Client: The surface my binder covers on Hsp20, a small heat-shock protein from Halobacteroidaceae, is mostly greasy: two neighbouring strands, with a short helix and some loop at their edge. The binder is a nanobody, and it leans on that patch with all three CDR loops and a little framework. Residue numbers simply run along each chain.
The target, possibly one domain of the protein, is MANNFNLQNRQGNHSTGIANYNQPNYVSPQVDVVEDDRAVHYIYELPGVNLESLNVELSQESIFIEANIDSAVQNQMNFLHQERRKGAFFRKMSLPTNVDNNNAEANFTHGLLKVTFPKTNNF
The starting nanobody is QVQLQESGGGLVQAGGSLRLSCAASGSISRNGNMGWYRQAPGKQREFVAISFLNLAEAAGSVKGRFTISRDNAKNTVYLQMNSLEPEDTAVYYCNVFYRRQRYWGQGTQVTVSA

Here is the predicted structure of the unmutated complex.
Amino acid sequence: MANNFNLQNRQGNHSTGIANYNQPNYVSPQVDVVEDDRAVHYIYELPGVNLESLNVELSQESIFIEANIDSAVQNQMNFLHQERRKGAFFRKMSLPTNVDNNNAEANFTHGLLKVTFPKTNNF
Amino acid sequence: QVQLQESGGGLVQAGGSLRLSCAASGSISRNGNMGWYRQAPGKQREFVAISFLNLAEAAGSVKGRFTISRDNAKNTVYLQMNSLEPEDTAVYYCNVFYRRQRYWGQGTQVTVSA
């Protein structure tokens, strides 16, 4: 009994003006930005990502995150239901002006990427 | 216009050590994703190690034996390989992820003899 709709590759993109950029499907990861006395923390939900594709880029004013999502599906498997996010996480956000971009640190555990920026002293 | 130059490969006896280096030039993020992959004959290219910011992780198959480190002033990443086994024989590739693109070096051969 063939699943003759493997033609599913023809979508994702109902708007012709957006999909025509030949970009992979991007999903914006959820993020909390929190602050304590010494730092600002960006905490991204990145479940199911390939670690080797995890990329953090910092500029003077922004933080950019991307990571490919591992489908966890092998060639001989057939979907009976499919609702996981596909493609790649991508998100660019502003950084506060009172942090030290040069001393940022990262931790990745439990599918959470935590990027920590020490504050500068604001006397 | 990122260029990668790998070095440090060669022939080593089992149990020995080798240190690979990869210098990146061109427009790259100072603390961005740099890493190592390897490909043995007849096998798929596999992840070995990644570094970005202060994070450094190695694949489970080499964890404890291989350590990635970097010199951000030189945009250079290193792979220290200890306790080498014949199964580590492969071409080792440096990789840089920059502005949504993955850039690869040409690879350096590591051969571990029994």
């Amino acid at each position: 009994m063939a699943n003759n709709f493997n033609l599913q590759n023809r979508q994702g993109n109902h708007s012709t003006g957006i999909a025509n950029y030949n970009q992979p499907n991007y999903v914006s990861p959820q993020v909390d930005v929190v602050e304590d006395d010494r730092a600002v923390h960006y905490i991204y939900e990145l479940p199911g990502v390939n670690l080797e594709s995890l990329n953090v880029e910092l500029s003077q004013e922004s933080i950019f995150i991307e990571a490919n999502i591992d489908s966890a599906v092998q060639n001989q498997m057939n979907f009976l239901h499919q609702e996981r996010r596909k493609g790649a996480f991508f998100r660019k956000m502003s950084l506060p002006t009172n942090v030290d971009n040069n001393n940022a640190e990262a931790n990745f555990t439990h599918g959470l990427l935590k990027v920590t920026f020490p504050k500068t002293n604001n006397f | 216009q990122v260029q990668l130059q790998e070095s440090g490969g060669g022939l080593v006896q089992a149990g020995g050590s080798l240190r690979l280096s990869c210098a990146a030039s061109g427009s790259i993020s100072r603390n961005g994703n740099m890493g190592w992959y390897r490909q043995a004959p007849g096998k798929q290219r596999e992840f070995v190690a990644i570094s970005f910011l202060n994070l450094a992780e190695a694949a489970g198959s080499v964890k404890g034996r291989f350590t990635i480190s970097r010199d951000n002033a030189k945009n250079t990443v290193y792979l220290q390989m200890n306790s080498l086994e014949p199964e580590d024989t492969a071409v080792y590739y440096c990789n840089v992820f920059y502005r949504r693109q993955r850039y690869w070096g040409q690879g350096t051969q590591v051969t571990v003899s029994a």

Consultant: One caution covers everything below: the structures and the binding effects are all calculated, and no experiment stands behind them. In the starting model, CDR2 does most of the covering. F52 sits among the target's L54, V56, A106 and L113, L53 and N54 lie along A104 to A106, and L55 rests on F108. CDR1 adds N33 beside N55, and CDR3 adds F97 against N55 and E66.

Client: Trial 1 makes two swaps in CDR2, F52->G and N54->G. Is binding better after them, or not?

Consultant: Not. It's predicted to be far worse, so the parent stays as it is. F52 covers four hydrophobic target residues, while N54 touches E105 and hydrogen-bonds to the backbone of A106. The double variant gives no pose reliable enough to read. Glycine has no side chain to cover the greasy patch, which may be part of the problem, but the trial can't divide the blame between the two swaps.

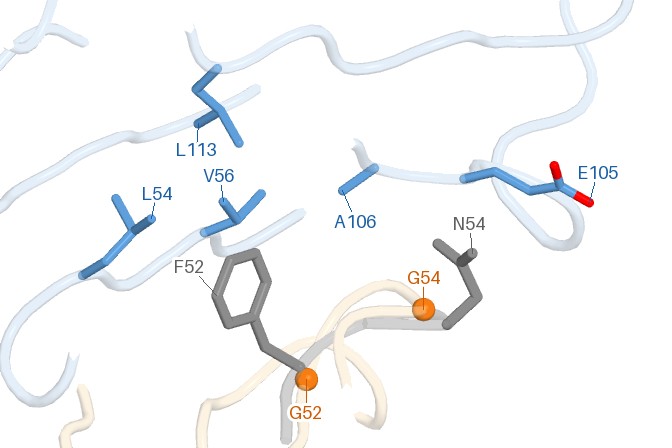
F52->G and N54->G laid onto the earlier design's pose, near L54, V56, E105, A106 and L113 of the target (old side chains gray, new ones orange, target residues blue). Only one of the repeated predictions is pictured each time, with dashes for its possible hydrogen bonds; only those that persist from model to model count as bonds in the text.

Client: Trial 2 goes back to the parent and makes one swap, N54->Y. Judge that variant: does binding to the target drop?

Consultant: Yes, it drops, and by a wide margin in the predictions. The parent is kept. The asparagine's contacts are with E105 and the backbone of A106, and again the model of the variant is too uncertain to show what replaces them. A plausible reading is size: tyrosine is much bulkier than asparagine, and this spot may lack room for it.

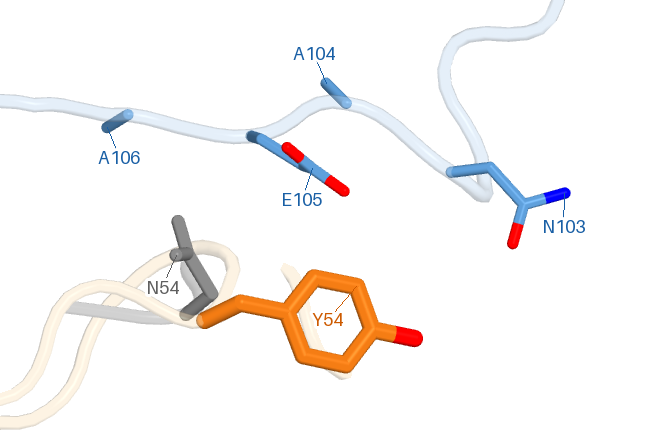
N54->Y beside N103, A104, E105 and A106 of the target.

Client: Trial 3 moves to CDR3, with F97->N and R99->K together. Is the interaction with the target likely to be reinforced?

Consultant: Yes, likely reinforced, according to the model, and this pair becomes the new parent. F97 packs against N55 and E66. N97 keeps to N55 and adds a hydrogen bond with it, a natural pairing of two polar side chains that may help. Position 99 bonds to E57 through its own backbone, and does so as arginine or lysine. The pose also shifts, with L55 gaining A106 and F47 losing L51, so neither swap can claim the gain alone.

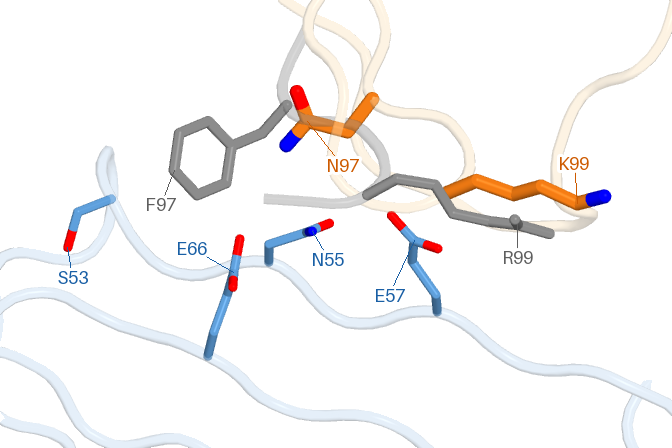
F97->N and R99->K near S53, N55, E57 and E66 of the target.

Client: Trial 4 tries I50->Y, at the start of CDR2. Is it true that this would leave binding to the target unaffected?

Consultant: Yes, essentially unaffected by the prediction, so the parent doesn't change. I50 touches E52. Y50 lies on L51 and L54 instead, and its side chain hydrogen-bonds to the backbone of L54. Meanwhile F52 lets go of L54 and L53 lets go of A106, although L55 picks up F108. The gains and losses may roughly cancel.

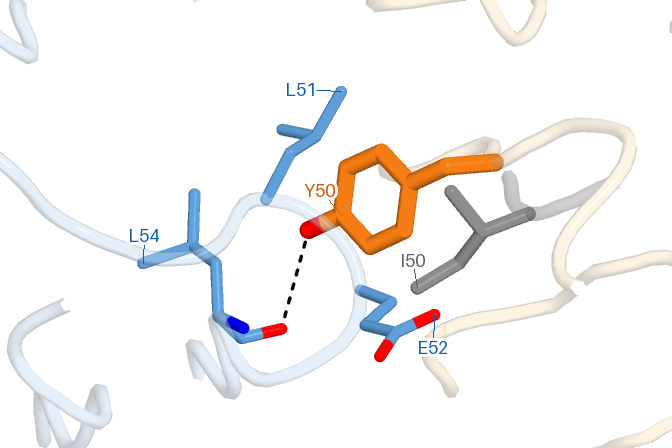
I50->Y beside L51, E52 and L54 of the target.

Client: Trial 5 is F52->L. Would that be considered an affinity-maturing change?

Consultant: Yes, it's predicted to mature affinity, and L52 goes into the parent. The phenylalanine packs on L54, V56 and L113. The leucine holds L54 and V56 and trades L113 for L51. It's smaller but still hydrophobic, which probably suits this patch. Around it the pose resettles: Y37 hydrogen-bonds to E52, N54 reaches A106 and L55 reaches L51, while N33 loses its bond to the backbone of V56 and L53 loses A104.

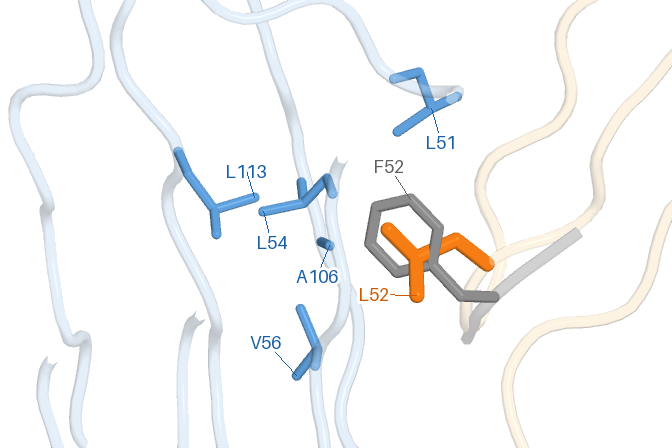
F52->L among L51, L54, V56, A106 and L113 of the target.

Client: Trial 6 pairs N33->Q in CDR1 with N97->I in CDR3. Is binding better after the two, or not?

Consultant: Better, yes, as far as the model can tell, and both swaps are carried forward. N33 hydrogen-bonds to the backbone of L54; the longer Q33 bonds to the backbone of both E52 and L54. N97 has only a marginal touch on N55 in the current parent, and I97 packs against it properly. Extra reach at both positions may help, but they're never separated. The shift also brings F47 onto L51 and L53 onto V56, at the cost of Y37's bond to E52.

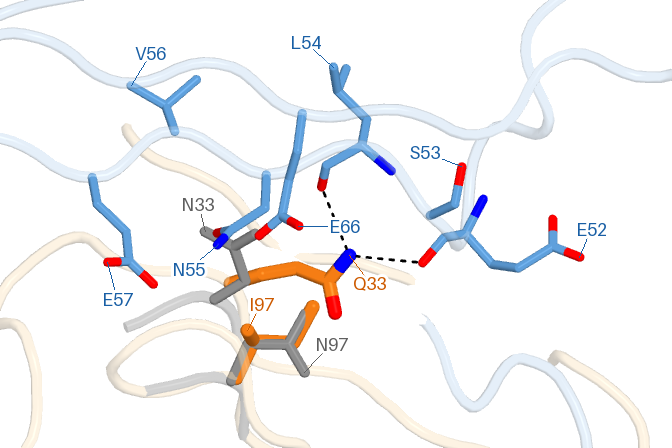
N33->Q and N97->I near E52, S53, L54, N55, V56, E57 and E66 of the target.

Client: Trial 7 changes the new leucine, L52->R. Does binding to the target drop?

Consultant: Yes, it's predicted to drop heavily, and the parent keeps L52. The leucine packs on L54, N55 and V56. R52 keeps only L54 in packing, though its side chain hydrogen-bonds to the backbone of L51 and L54. Q33 loses both of its backbone bonds, and new contacts from R30 and N31 to N102 don't rescue the design. A charged side chain is probably a poor match for such a greasy patch.

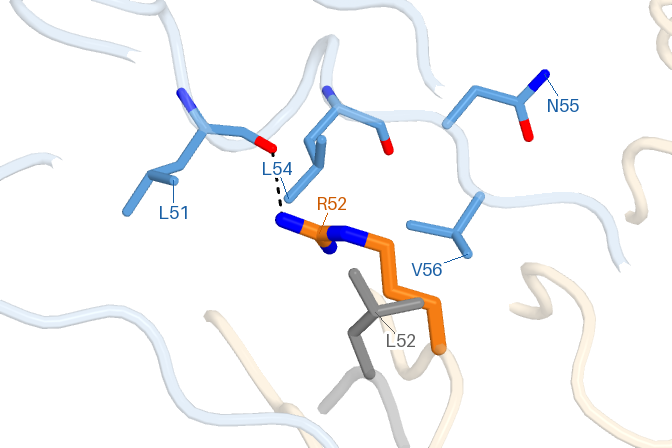
L52->R beside L51, L54, N55 and V56 of the target.

Client: Trial 8 is N31->Q, in CDR1. Is the interaction likely to be reinforced?

Consultant: No, it's likely left as is in the predictions, and the parent stands. N31 only grazes N102, whereas Q31 hydrogen-bonds to that residue's backbone. S29 also gains E57, and the backbone of Q33 bonds to N55. Against that, F47 leaves L51 and R100 loses its backbone bond to E57, so the new bond may be offset elsewhere.

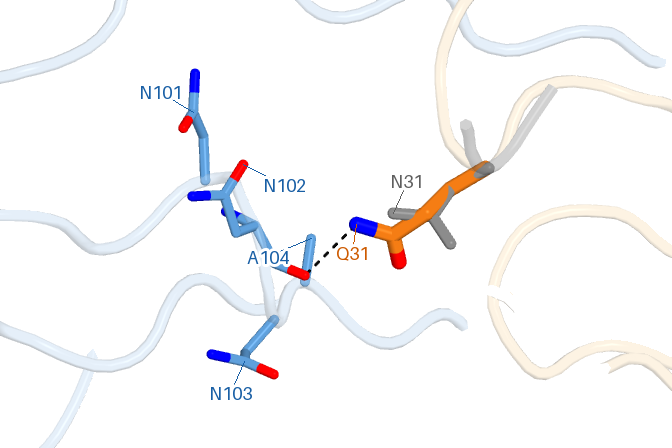
N31->Q near the loop residues N101, N102, N103 and A104 of the target.

Client: Trial 9 has the same position, now N31->V. Is it true that this would leave binding unaffected?

Consultant: Yes, essentially unaffected, the model suggests, and the parent is unchanged. V31 makes no lasting contact with the target, so a slight touch on N102 is all that goes. Nearby, R30 finds L58 and the backbone of N101, while F47 loses L51. With a polar and a hydrophobic replacement both neutral, position 31 seems to matter little.

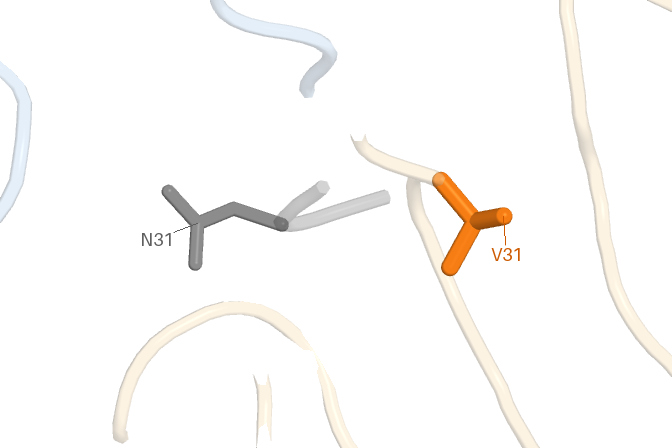
N31->V, with the old binder laid onto the new pose and no target residue close enough to be drawn.

Client: Trial 10 combines L52->Y in CDR2 with R102->Y in CDR3. Would that be considered an affinity-maturing change?

Consultant: No, it's predicted to erode affinity badly, and the parent holds. Y52 still covers L54 and V56 but gives up N55. R102 hydrogen-bonds to the backbone of E52 through its side chain; Y102 merely brushes Y21 and S53. F47 and I50 both come off L51 too. Losing the arginine's bond may contribute, but the two swaps can't be told apart here.

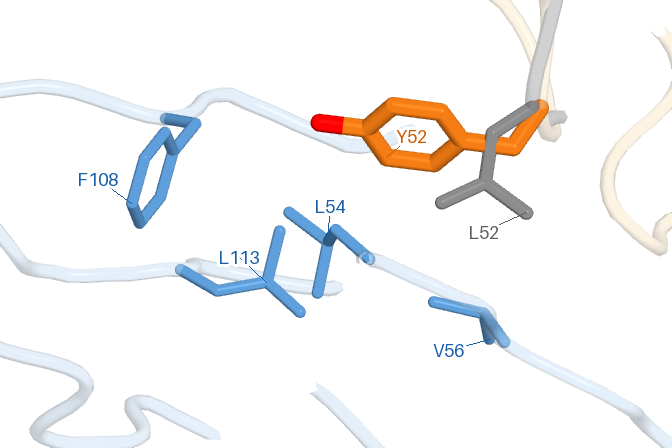
L52->Y, with the old binder laid onto the new pose, near L54, V56, F108 and L113 of the target.

Client: Trial 11 takes the neighbours, L53->I and N54->L. Is binding better after them, or not?

Consultant: Not. It's far worse by prediction, and the parent remains. I53 actually touches more than L53 does, adding A104 and E105 to V56 and A106. L54 on the binder keeps E105 but loses A106, including the hydrogen bond to its backbone. A greasy side chain beside charged E105 may be unwelcome, though the pair hides which swap does the harm.

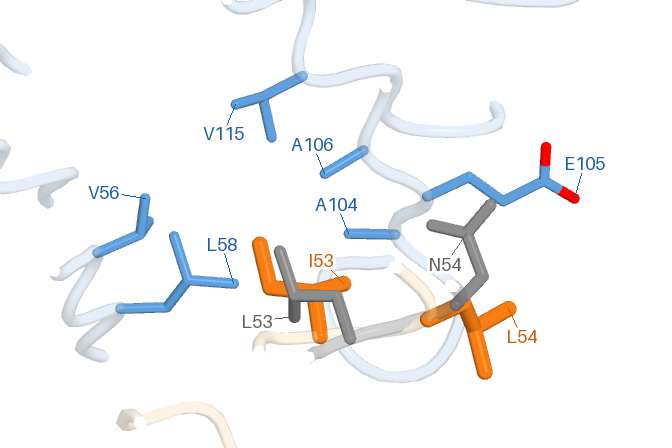
L53->I and N54->L near V56, L58, A104, E105, A106 and V115 of the target.

Client: Trial 12 keeps L53 and makes L52->V with N54->L. Judge it: does binding drop?

Consultant: Yes, it's expected to drop, clearly but less drastically than in trial 11. The parent stays. V52 holds only V56, having lost L54 and N55, as a shorter side chain might. The binder's L54 hardly meets E105 and has no bond to A106. F47 and I50 also lose L51. Either swap could be responsible, or both.

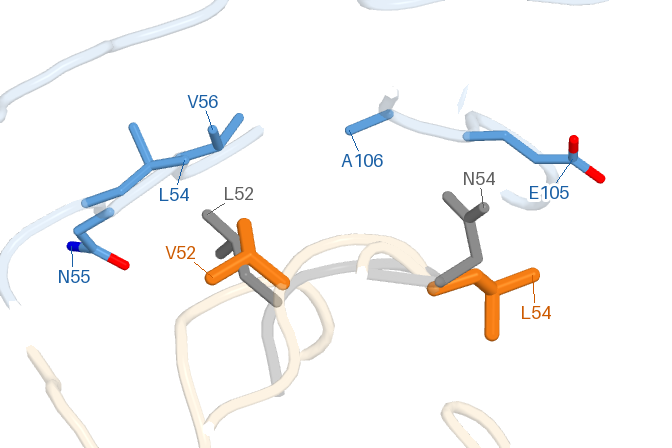
L52->V and N54->L near L54, N55, V56, E105 and A106 of the target.

Client: Trial 13 is L55->R at the far side of CDR2, plus R102->K in CDR3. Is the interaction likely to be reinforced?

Consultant: No, it's likely undermined, and severely, in the model. Neither swap is kept. L55 packs on A106, N107 and F108, and R55 retains only F108. K102 has no stable contact where R102 bonds to the backbone of E52. Putting charge in a largely hydrophobic contact is a likely cost, but the loss at 102 comes with it.

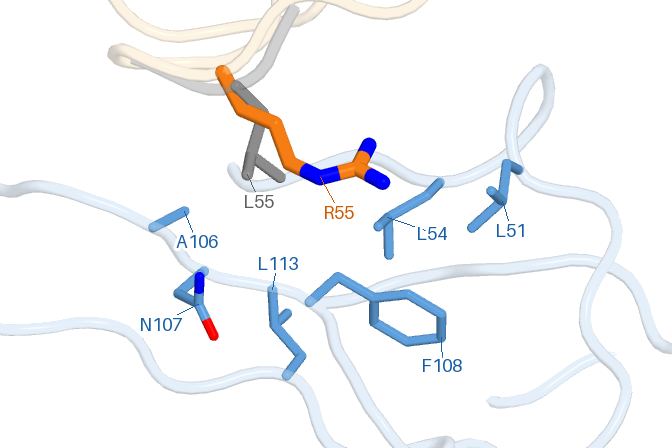
L55->R near L51, L54, A106, N107, F108 and L113 of the target.

Client: Trial 14 makes L52->P and L53->F. Is it true that these would leave binding unaffected?

Consultant: No, binding would drop a long way, by prediction, so the parent is retained. F53 spreads over V56, L58, A104, E105, A106 and V115, far more than L53 touches. P52 keeps only L54. The smaller proline's lost coverage may matter, but the contacts don't really explain so large a fall.

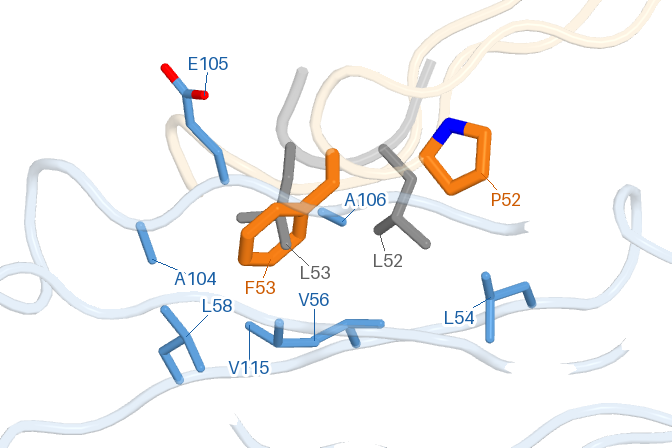
L52->P and L53->F near L54, V56, L58, A104, E105, A106 and V115 of the target.

Client: Trial 15 uses a gentler change at 55, L55->V, with R102->Y. Would it be considered affinity-maturing?

Consultant: No, it's predicted to erode affinity, plainly though not drastically. The parent is untouched. V55 keeps A106 but no longer reaches N107 or F108, which fits its smaller size. Y102 barely meets E52 and S53, without the arginine's bond. Q33 gains N55 but loses the backbone of L54. Again, the cost can't be assigned to one swap.

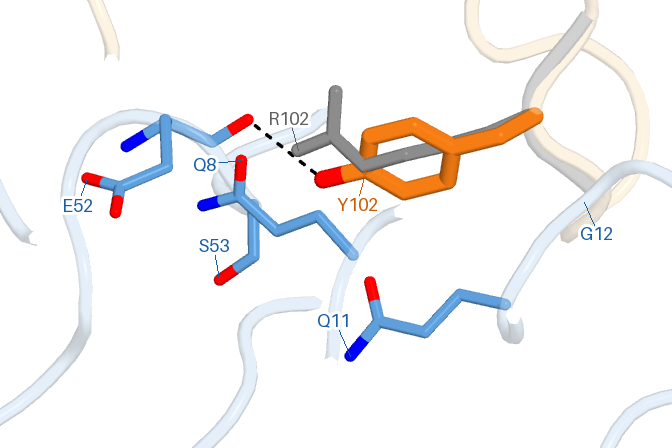
R102->Y, with the old binder laid onto the new pose, near Q8, Q11, G12, E52 and S53 of the target.

Client: Trial 16 returns to position 50 with I50->R alone. Is binding better, or not?

Consultant: Not. It's predicted to be worse, and I50 stays in the parent. The isoleucine packs on L51 and E52, while R50 touches only E52. An arginine next to a glutamate looks attractive on charge, but that apparently doesn't repay the lost hydrophobic contact with L51. F47 and E57 come away from L51 as well.

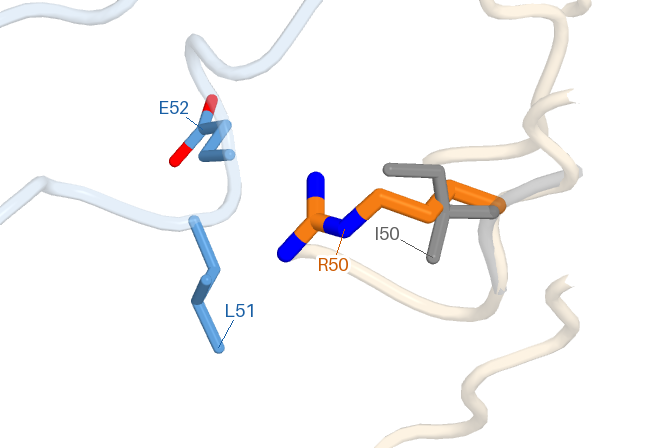
I50->R, with the old binder laid onto the new pose, beside L51 and E52 of the target.

Client: Trial 17 is N54->G on its own. Does binding to the target drop?

Consultant: No, it climbs in the predictions, and G54 joins the parent. N54 packs on E105 and A106 and bonds to the backbone of A106; G54 just grazes A106. Its neighbour takes over: L53 gains E105 and a backbone-to-backbone hydrogen bond with A106, and R30 bonds to the backbone of N102. Removing the side chain may let this stretch settle closer.

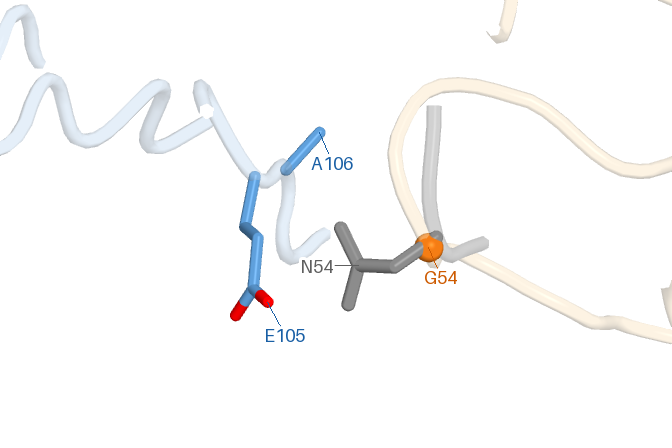
N54->G beside E105 and A106 of the target.

Client: Trial 18 is I50->M. Is the interaction likely to be reinforced?

Consultant: No, it's likely left as is, on the model's evidence, and the parent keeps I50. Both side chains pack on L51. One uncharged, hydrophobic residue replaces another and the contact survives, which fits the flat result.

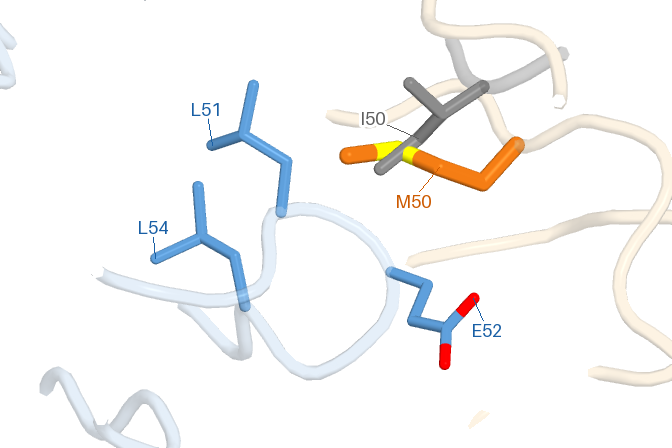
I50->M near L51, E52 and L54 of the target.

Client: Trial 19 makes I50->V and G54->I together. Is it true that this would leave binding unaffected?

Consultant: No, binding would drop sharply, the predictions say, and the parent stands. V50 still packs on L51. I54 leans on E105, but L53 loses V56 and its backbone bond with A106, and R30 loses the backbone of N102. Bulk returning at 54 is the likelier cause, though the trial doesn't isolate it.

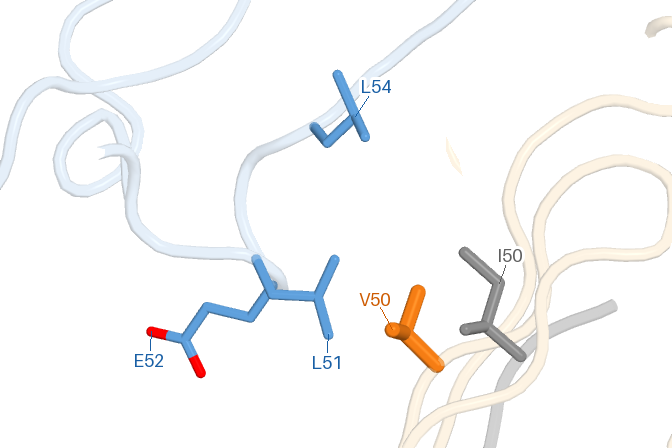
I50->V near L51, E52 and L54 of the target.

Client: So which design comes out on top?

Consultant: The one from trial 17. It carries N33->Q, F52->L, N54->G, F97->I and R99->K relative to the start, and it's predicted to bind far better than the starting nanobody.
The best design is QVQLQESGGGLVQAGGSLRLSCAASGSISRNGQMGWYRQAPGKQREFVAISLLGLAEAAGSVKGRFTISRDNAKNTVYLQMNSLEPEDTAVYYCNVIYKRQRYWGQGTQVTVSA

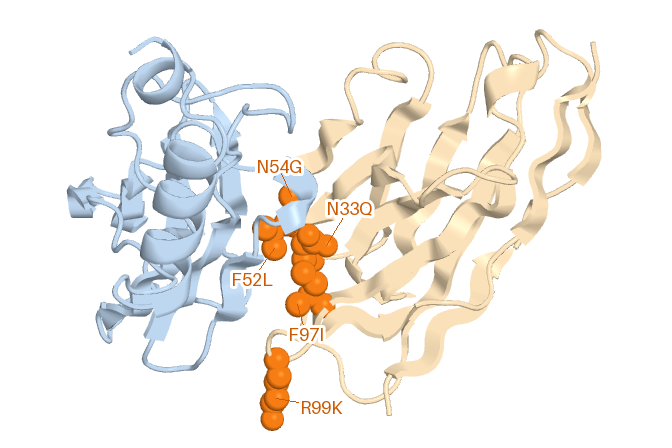
The whole final complex, with the target in pale blue, the binder in pale orange and the side chains that differ from the start as orange spheres.

Client: What does this target want from a binder, then?

Consultant: The predictions favor a hydrophobic CDR2 centred on L52, which covers L54, N55 and V56. Leucine beats phenylalanine there, and arginine alone is very costly; glycine, tyrosine, valine and proline fail too, but only in company. Next to it, position 54 wants to be tiny. Glycine wins alone and tyrosine loses alone, while leucine and isoleucine appear only in losing pairs.

L53 and L55 are best left as leucines, covering V56 to A106 and N107 to F108 respectively, though their replacements are never tested singly. Position 50 needs an uncharged side chain that can rest on L51: isoleucine, methionine and tyrosine score alike, and arginine loses.

At the edges, Q33 suits the exposed backbone of E52 and L54, and I97 suits N55, but those two arrive together. R102 also bonds to the backbone of E52, and every design that replaces it does worse, always with a second swap present. R100 pairs its charge with E66 and K99 bonds to E57 through its backbone; R100 is never varied, and K99 is only seen arriving with another swap. Position 31 is free to vary.

What to avoid is charge against the greasy patch, bulk at 54, and trusting a longer list of contacts: F53 and I53 both touch more of the target in designs that are predicted to bind far worse.